# Designing a nanobody against a restriction endonuclease R subunit

How does a binder grip a surface made largely of loops and rich in proline? Proline has no backbone NH to donate a hydrogen bond, and a chain terminus can be costly to hold still. Such a site does offer nonpolar rings, exposed carbonyls and hydrophobic side chains, so the problem is to match its shape while keeping buried polar groups satisfied.

The target is restriction endonuclease subunit R from Bacteroidota, possibly a single domain of it. All structures and outcomes here come from a structural model, so they are plausible predictions that no experiment has checked.

Target sequence: MLQPLNLPPYPFKITDENGQLFLFDEIRKKEVVLTPEEWVRQHFVQYLIREKNYPRSLIRLEGGLRLHGRARRSDIVVFNNLGEKVLLVECKAPSVKINQSVFDQIARYNMVHRIALLAVTNGLQHYYCRIDHHNESFDFIEALPDYQ

Starting nanobody: QVQLVESGGGVVQPGRSLRLSCAASGSTFSSLFMGWYRQAPGKQRELVASISSSGSSTNYADSVKGRFTISRDNSKNTMYLQMNSLKPEDTAVYYCYALRFKSSSGTIILYTVYWGQGTQVTVSS

A model of the two together, with the target as the first chain:
């Protein structure tokens, strides 16, 4: 159920109610069911705040992006102080492998949303890119930039 | 402190079975969340299976679903991985892990990760 990630072990409030685990989500201010994907998402939120200096108030956990009329699960979206989306993070469970073709597909989706930074993570592997919407291209980067 | 010792690795032919064991000491076993990772040469560590502290909830990588079964026996402080229908691509060093949470009144301040030393599984004709 829970597994070590390639992220620091951040503190969380976790409760067990009749065999089901819940984690207190500090962004949404409520308890959420703790799934493997949620474990990744909650760690990456803390990584953004604690390691990359992203302001908590600019982070949103949304119901995801729509493509071809299909709803996606919640992603992490970060805004700047002008209300513009500046980072999208796609979270997957650790059991889901991320390879180059999967990443390329997700990056292509995000070109239509005009967000300059993309992260894709399963908690074990992390991929980052900077998207150039004018040239419809992207460049891999080794590390996510700190919040500016 | 928690110590984890794996056993049960070896060399087997494709289609055969092995059972790995992970014996834990140094903490209350029934409170540990546990599981198995594996690492093949030149590859990153990948999750194989995980099990909740009570044993009521399990999770598997897609590559092993239907072939591998994780279990635990809290009376013996031991976790197991039954590996059936082994394939050459299952060849790896298998590591058990444990997560221990510290809590007062259901609050967790920080969790600690413990790793075993690893046991080699080789599937070859």

Residues are numbered sequentially along each chain, without an antibody numbering scheme. In the starting model, the nanobody's framework and its three binding loops, CDR1 to CDR3, meet the target's N-terminal residues M1 to P4. CDR3 also reaches the target's P9, P11 and I14, along with W39 and H43 on a helix.

Every change is made in the binder. Each candidate is built from, and compared with, the best design so far, called the template.

## The target's N-terminus and the nearby helix

The first candidate carries V113→A in CDR3 and is predicted to bind far worse. In the template, V113 rests against the target's P4, as do the binder's Y37, Y97, L99 and W115. With alanine, the model cannot place the binder reliably. Removing two methyl groups probably leaves a gap in the casing around this proline. The change is dropped.

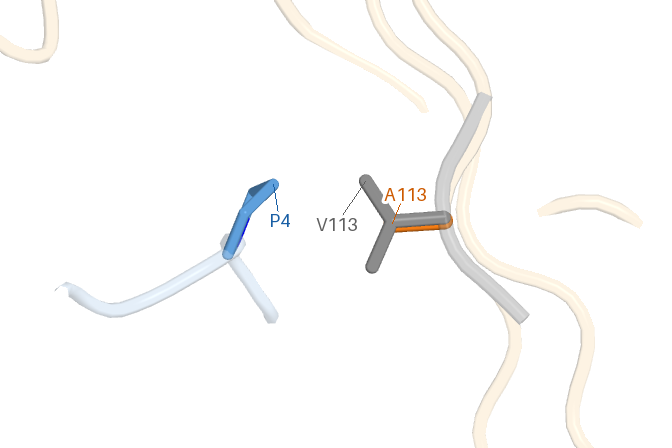
V113→A beside the target's P4, with the variant laid onto the earlier pose; the old side chain is gray, the new one orange and the target blue. Throughout, dashed lines are the polar contacts of just the one model drawn; only those that persist from model to model count as bonds in the text.

Y97→L, also in CDR3, has a strongly negative predicted effect. The tyrosine lies against the target's Q3 and P4 and hydrogen-bonds to the backbone of L2, whereas the leucine variant has no dependable pose. Leucine is still hydrophobic, but it lacks both the flat ring and the hydroxyl, and either loss could matter. Y97 stays.

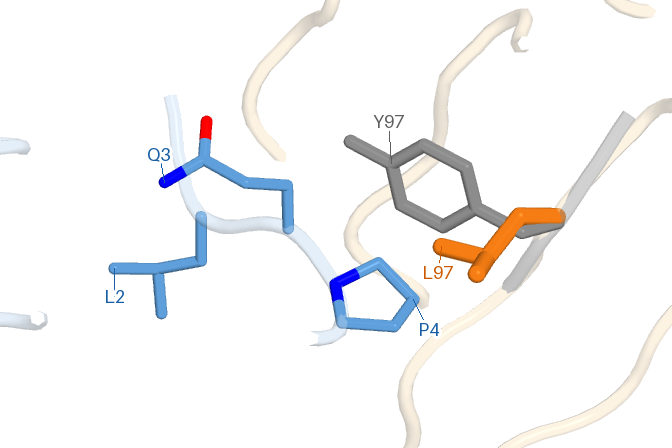
Y97→L near the target's L2, Q3 and P4, with the variant laid onto the earlier pose.

In CDR1, F33→N is expected to give a much weaker binder. F33 covers the target's L2 and L21, and after the change the binder's position is uncertain. A small polar amide is probably a poor partner for leucines, which offer it no side-chain hydrogen bonds in return for shedding water. The template keeps F33.

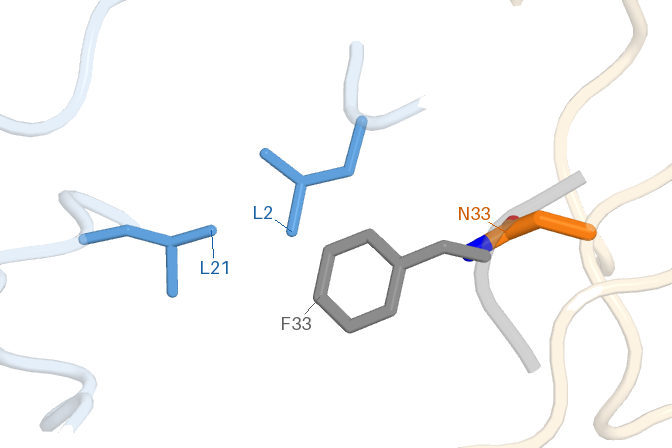
F33→N with the target's L2 and L21.

The CDR3 change F101→M is predicted to be very damaging. The phenylalanine touches the target's L2, I14 and W39, linking the N-terminus, a strand and a helix. Methionine yields no trustworthy complex and is not adopted. Hydrophobicity alone seems insufficient here, perhaps because a flexible chain cannot fill the space as a rigid ring does.

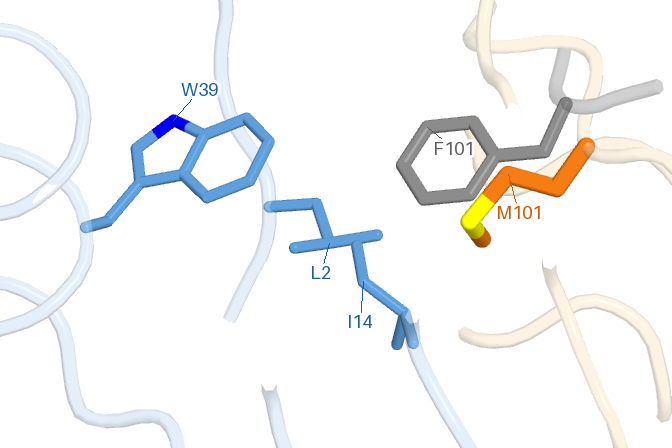
F101→M among the target's L2, I14 and W39.

The next candidate combines F101→L with I108→E and is predicted to bind much worse. It removes the same ring and puts a charge on a CDR3 residue that only grazes the target's P11, F12 and K13. The model finds no reliable arrangement. Given the methionine result, losing F101 could be explanation enough, so this says little about glutamate at 108. Neither change is kept.

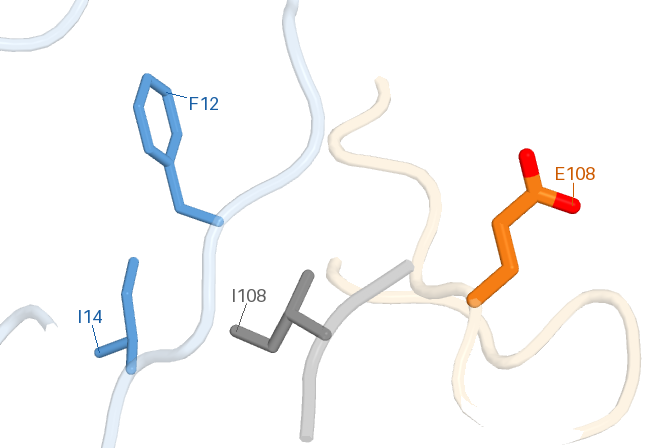
I108→E near the target's F12 and I14, with the variant laid onto the earlier pose.

Y111→S in CDR3 is predicted to weaken binding sharply. Y111 sits against the target's P9, W39 and H43 and forms a hydrogen bond with that histidine. The serine variant has no well-defined pose. Serine retains a hydroxyl, but it is probably too short to deliver it to the same place or to cover the surrounding rings. Y111 remains.

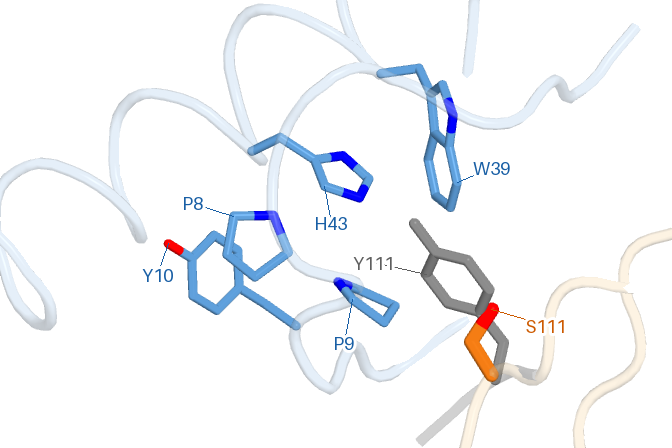
Y111→S by the target's P8, P9, Y10, W39 and H43, with the variant laid onto the earlier pose.

Pairing S50→G in CDR2 with Y97→L gives a negative predicted effect. The binder now docks differently. Position 50, which met the target's M1, only brushes P4, while L97 lies against P9 instead of holding L2, Q3 and P4. The predicted loss is smaller than with Y97→L alone, but a different pose is no evidence that glycine repairs the original interface. The template is unchanged.

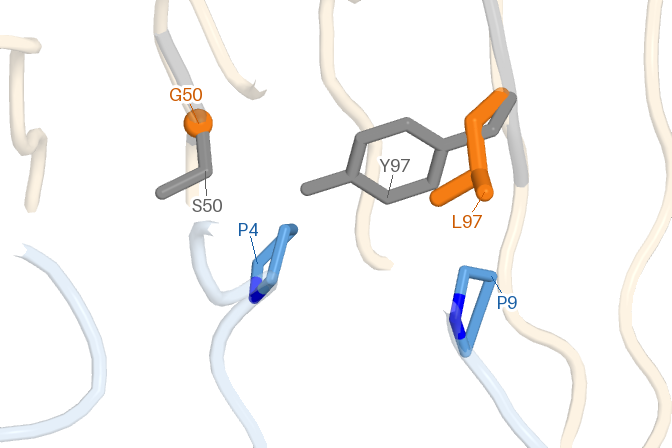
Y97→L and S50→G with the target's P4 and P9, the old binder laid onto the new pose.

## CDR2 and the strand at the target's F12

S57→W in CDR2 is predicted to be tolerated, with no clear gain. The serine touches the target's M1. Tryptophan keeps that contact, reaches Q20 and hydrogen-bonds to the backbone of G19. There appears to be room for a large residue, although the added contacts do not translate into stronger predicted binding. The template retains serine.

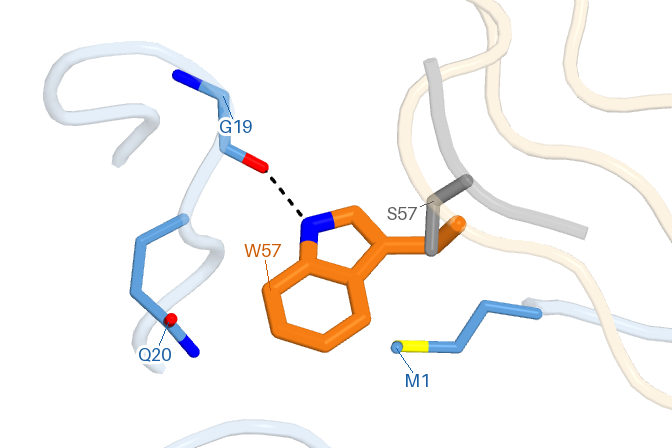
S57→W with the target's M1, G19 and Q20.

With I109→L in CDR3, the candidate is predicted to bind better. Isoleucine makes only glancing contact with the target's P11 and F12, while L109 forms a backbone-to-backbone hydrogen bond with F12. The two side chains are isomers, but isoleucine branches at the β carbon, right beside the main chain. Moving the branch outward may let the loop settle against the target's strand. This candidate becomes the template.

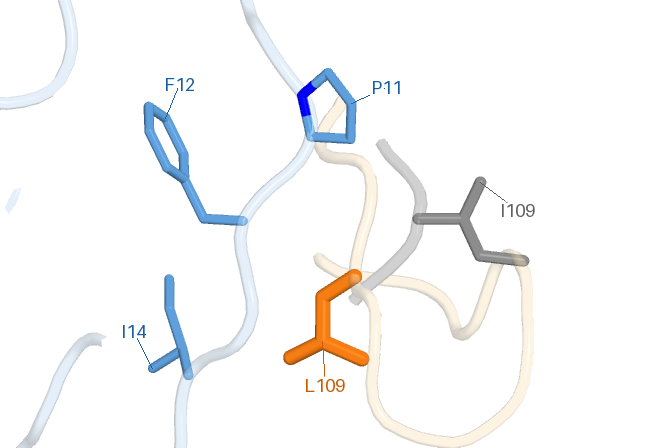
I109→L beside the target's P11, F12 and I14.

Together, Y97→Q and Y111→F are predicted to be severely damaging. The template's Y97 bonds to the backbone of the target's L2 and its Y111 to H43, and this candidate cannot be positioned with confidence. Glutamine gives up the ring at one position and phenylalanine gives up the hydroxyl at the other. Their effects cannot be separated, and both tyrosines are retained.

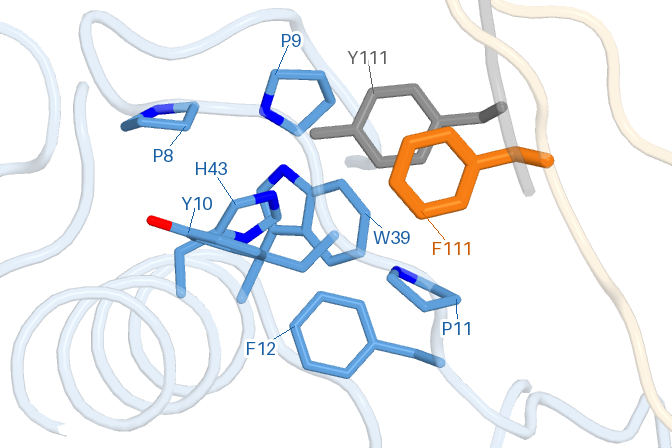
Y111→F with the target's P8 to F12, W39 and H43.

L109→R with L110→F leaves predicted binding about the same. R109 preserves the backbone hydrogen bond to the target's F12, and F110 rests on P11 as the leucine did. Arginine differs greatly from leucine, yet it too is unbranched at the β carbon. That fits the idea that position 109 works mainly through its backbone. The pair is not carried forward.

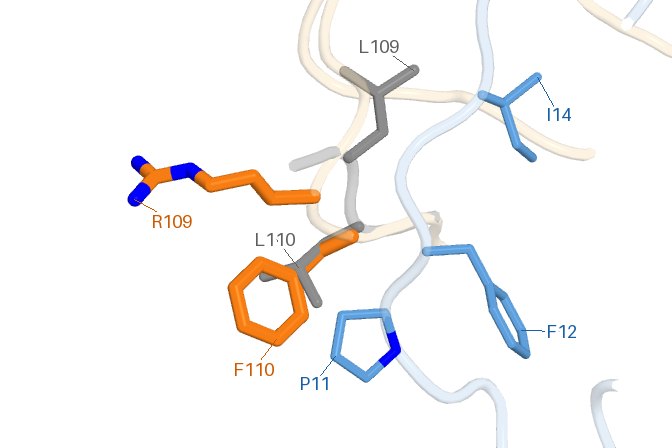
L109→R and L110→F near the target's P11, F12 and I14.

## Along CDR3

Y97→I is expected to produce a far weaker binder. The tyrosine's hydrogen bond to the target's L2 and its contacts with Q3 and P4 give way to an uncertain pose. As with leucine, an aliphatic side chain seems unable to replace a ring tipped with a polar group. The change is discarded.

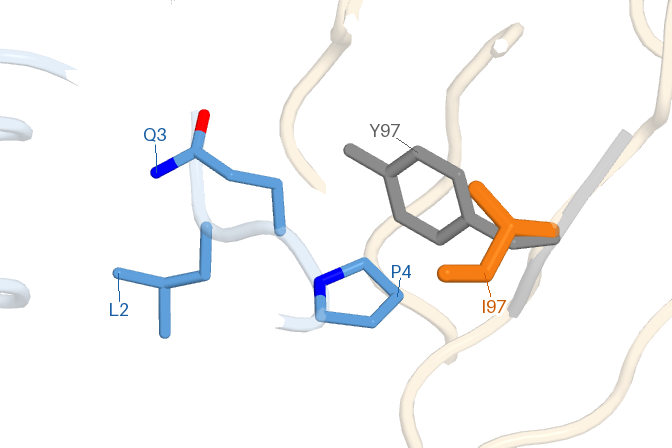
Y97→I by the target's L2, Q3 and P4, with the variant laid onto the earlier pose.

For F101→Y, the predicted effect is strongly negative. The new ring still meets the target's L2 and I14 but no longer W39, and the binder's L47 loses contact with the target's Q3. The extra hydroxyl may be hard to accommodate in these nonpolar surroundings, shifting the ring and the binder with it. Phenylalanine stays.

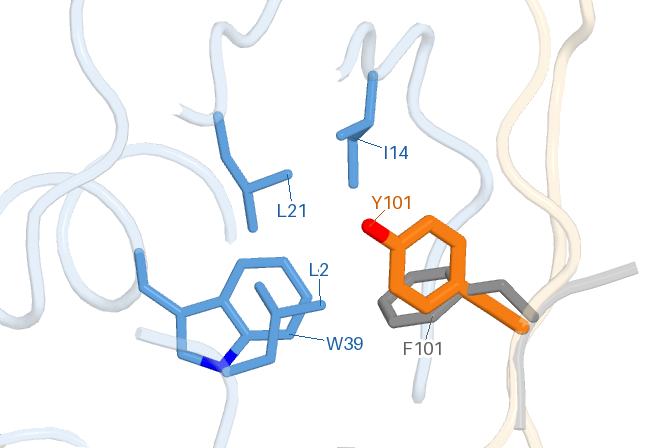
F101→Y among the target's L2, I14, L21 and W39.

I108→G is predicted to weaken binding greatly. The isoleucine only skims the target's P11, F12 and K13, yet the glycine variant has no reliable pose. Such light contacts do not explain so large an effect. One possibility is that glycine makes the loop too flexible next to its backbone bond with the target. It is not kept.

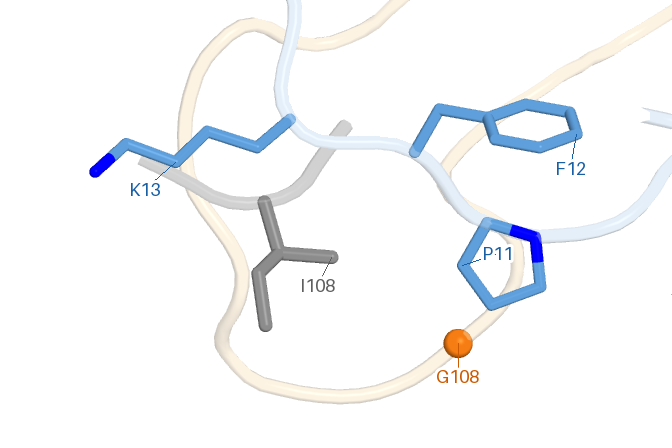
I108→G near the target's P11, F12 and K13, with the variant laid onto the earlier pose.

The combination of I108→E and L110→M is predicted to be advantageous. E108 lies firmly against the target's P11, F12 and K13, which isoleucine hardly reached. M110 extends the leucine's contact with P11 to P9 and Y10, and the framework residue Q44 gains contact with the target's Q125.

Methionine's flexible chain may follow this proline-rich stretch more closely. Glutamate may suit the positive charge of the target's K13, although no salt bridge is indicated. Neither change can be credited alone, but the result suggests that F101→L was the main problem in the earlier pairing with E108. Both changes join L109 in the new template.

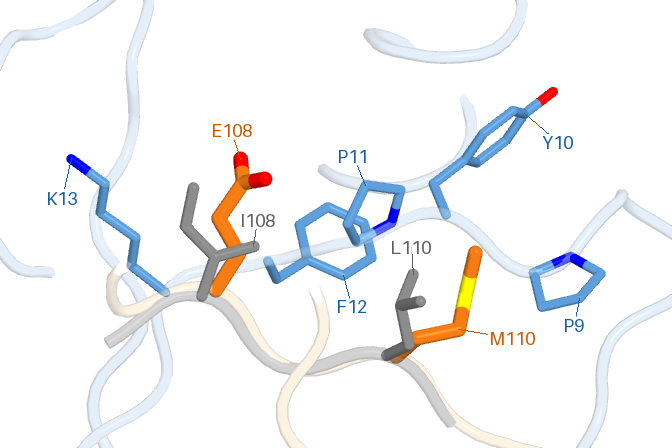
I108→E and L110→M along the target's P9, Y10, P11, F12 and K13.

## The loops around the target's M1 and L2

A candidate with F33→Y and L99→I is predicted to bind worse. Y33 still meets the target's L2 and L21, and I99 keeps the leucine's contacts with L2, Q3 and P4. Farther away, however, the binder's M110 loses the target's P9 and Y10. The added hydroxyl or the altered branching may shift CDR3, though the local contacts do not show which. The template stands.

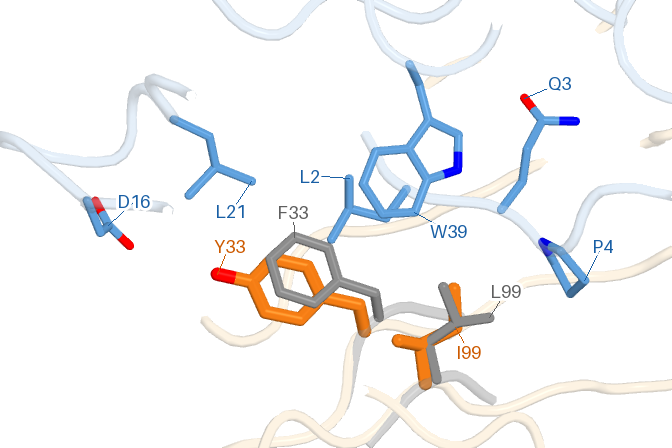
L99→I and F33→Y with the target's L2, Q3, P4, D16, L21 and W39.

The predicted effect of S52→T in CDR2 is neutral. Threonine's extra methyl group turns a marginal contact with the target's M1 into a closer one. As at position 57, more contact near this terminal residue brings no predicted benefit, possibly because a chain end makes a loose foothold. S52 is retained.

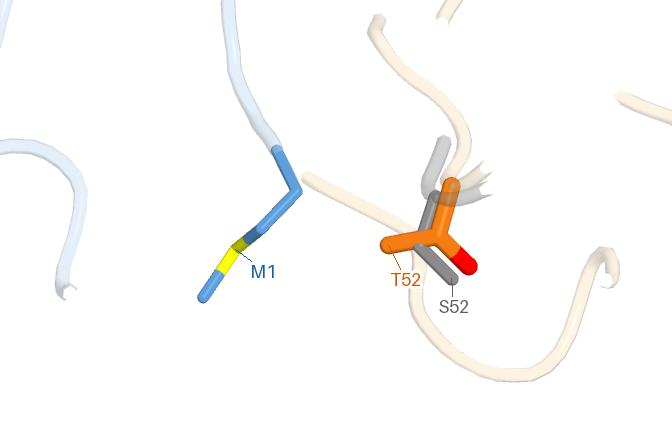
S52→T beside the target's M1.

N59→Y in CDR2, together with L109→I, is expected to make a much weaker binder. N59 lightly touches the target's Q3, P36 and S95, whereas Y59 presses against M1 and P36. The binder's S52 and S56 gain hydrogen bonds to the target's D16, and S57 gains one to the backbone of G19.

Meanwhile, I109 loses the backbone bond to the target's F12 and only brushes Y10 and P11. The binder's Y37, Q44 and L99 also lose the target's L124, Q125 and Q3, respectively. The binder seems to shift toward CDR2 at the expense of its other contacts. Losing the F12 bond fits the earlier behavior of isoleucine, but the tyrosine may contribute too. Neither change is adopted.

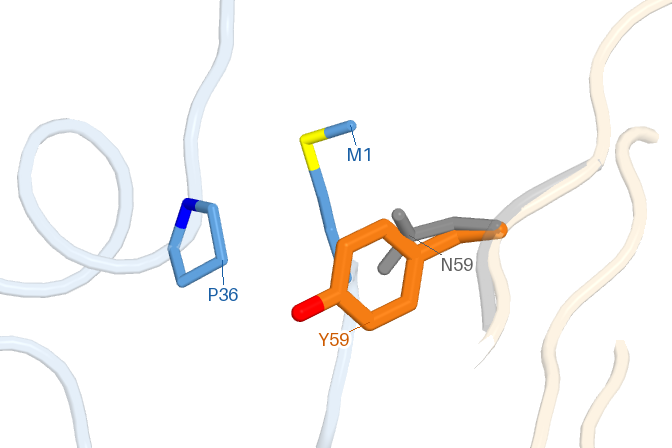
N59→Y with the target's M1 and P36, the old binder laid onto the new pose.

## What this target wants from a binder

The best design carries I108→E, I109→L and L110→M. It is predicted to bind far better than the starting nanobody, and its interface is modelled with confidence.

Final sequence: QVQLVESGGGVVQPGRSLRLSCAASGSTFSSLFMGWYRQAPGKQRELVASISSSGSSTNYADSVKGRFTISRDNSKNTMYLQMNSLKPEDTAVYYCYALRFKSSSGTELMYTVYWGQGTQVTVSS

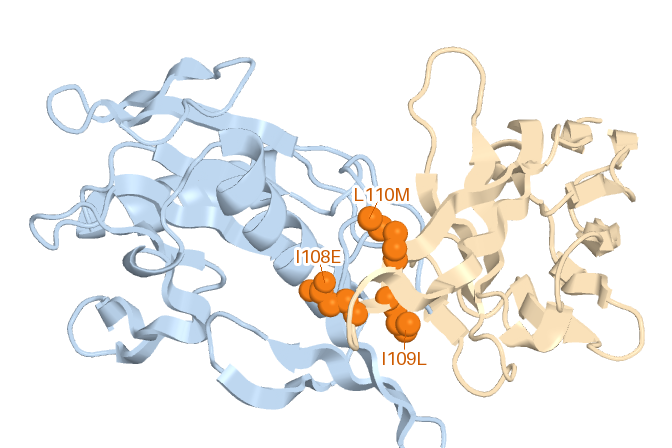
The final complex, with the target pale blue, the binder pale orange and the side chains that differ from the start as orange spheres.

The predictions favor a close-fitting, largely aromatic grip on the target's N-terminus and helix. In the binder, this means F33 over the target's L2 and L21, F101 between L2, I14 and W39, and Y111 against P9, W39 and H43. It also means Y97 bonding to the backbone of L2, with L99 and V113 helping to enclose P4. The framework's Y37 and W115 complete that enclosure, and E46 forms a salt bridge with the target's K97, although these residues are never varied.

Along the target's P9 to K13, the predictions favor a CDR3 that lies close to the chain. Position 109 does best with a side chain unbranched at the β carbon, such as leucine, which appears to permit the backbone bond to F12. Glutamate at 108 and methionine at 110 are favored as a pair.

The predictions argue against shrinking the binder's Y97, Y111 or V113, placing a small polar residue at 33, or putting glycine at 108. They also disfavor replacing F101, even with tyrosine. Extra bulk at 52 or 57 brings no expected gain, and new contacts are worth pursuing only when the existing ones survive.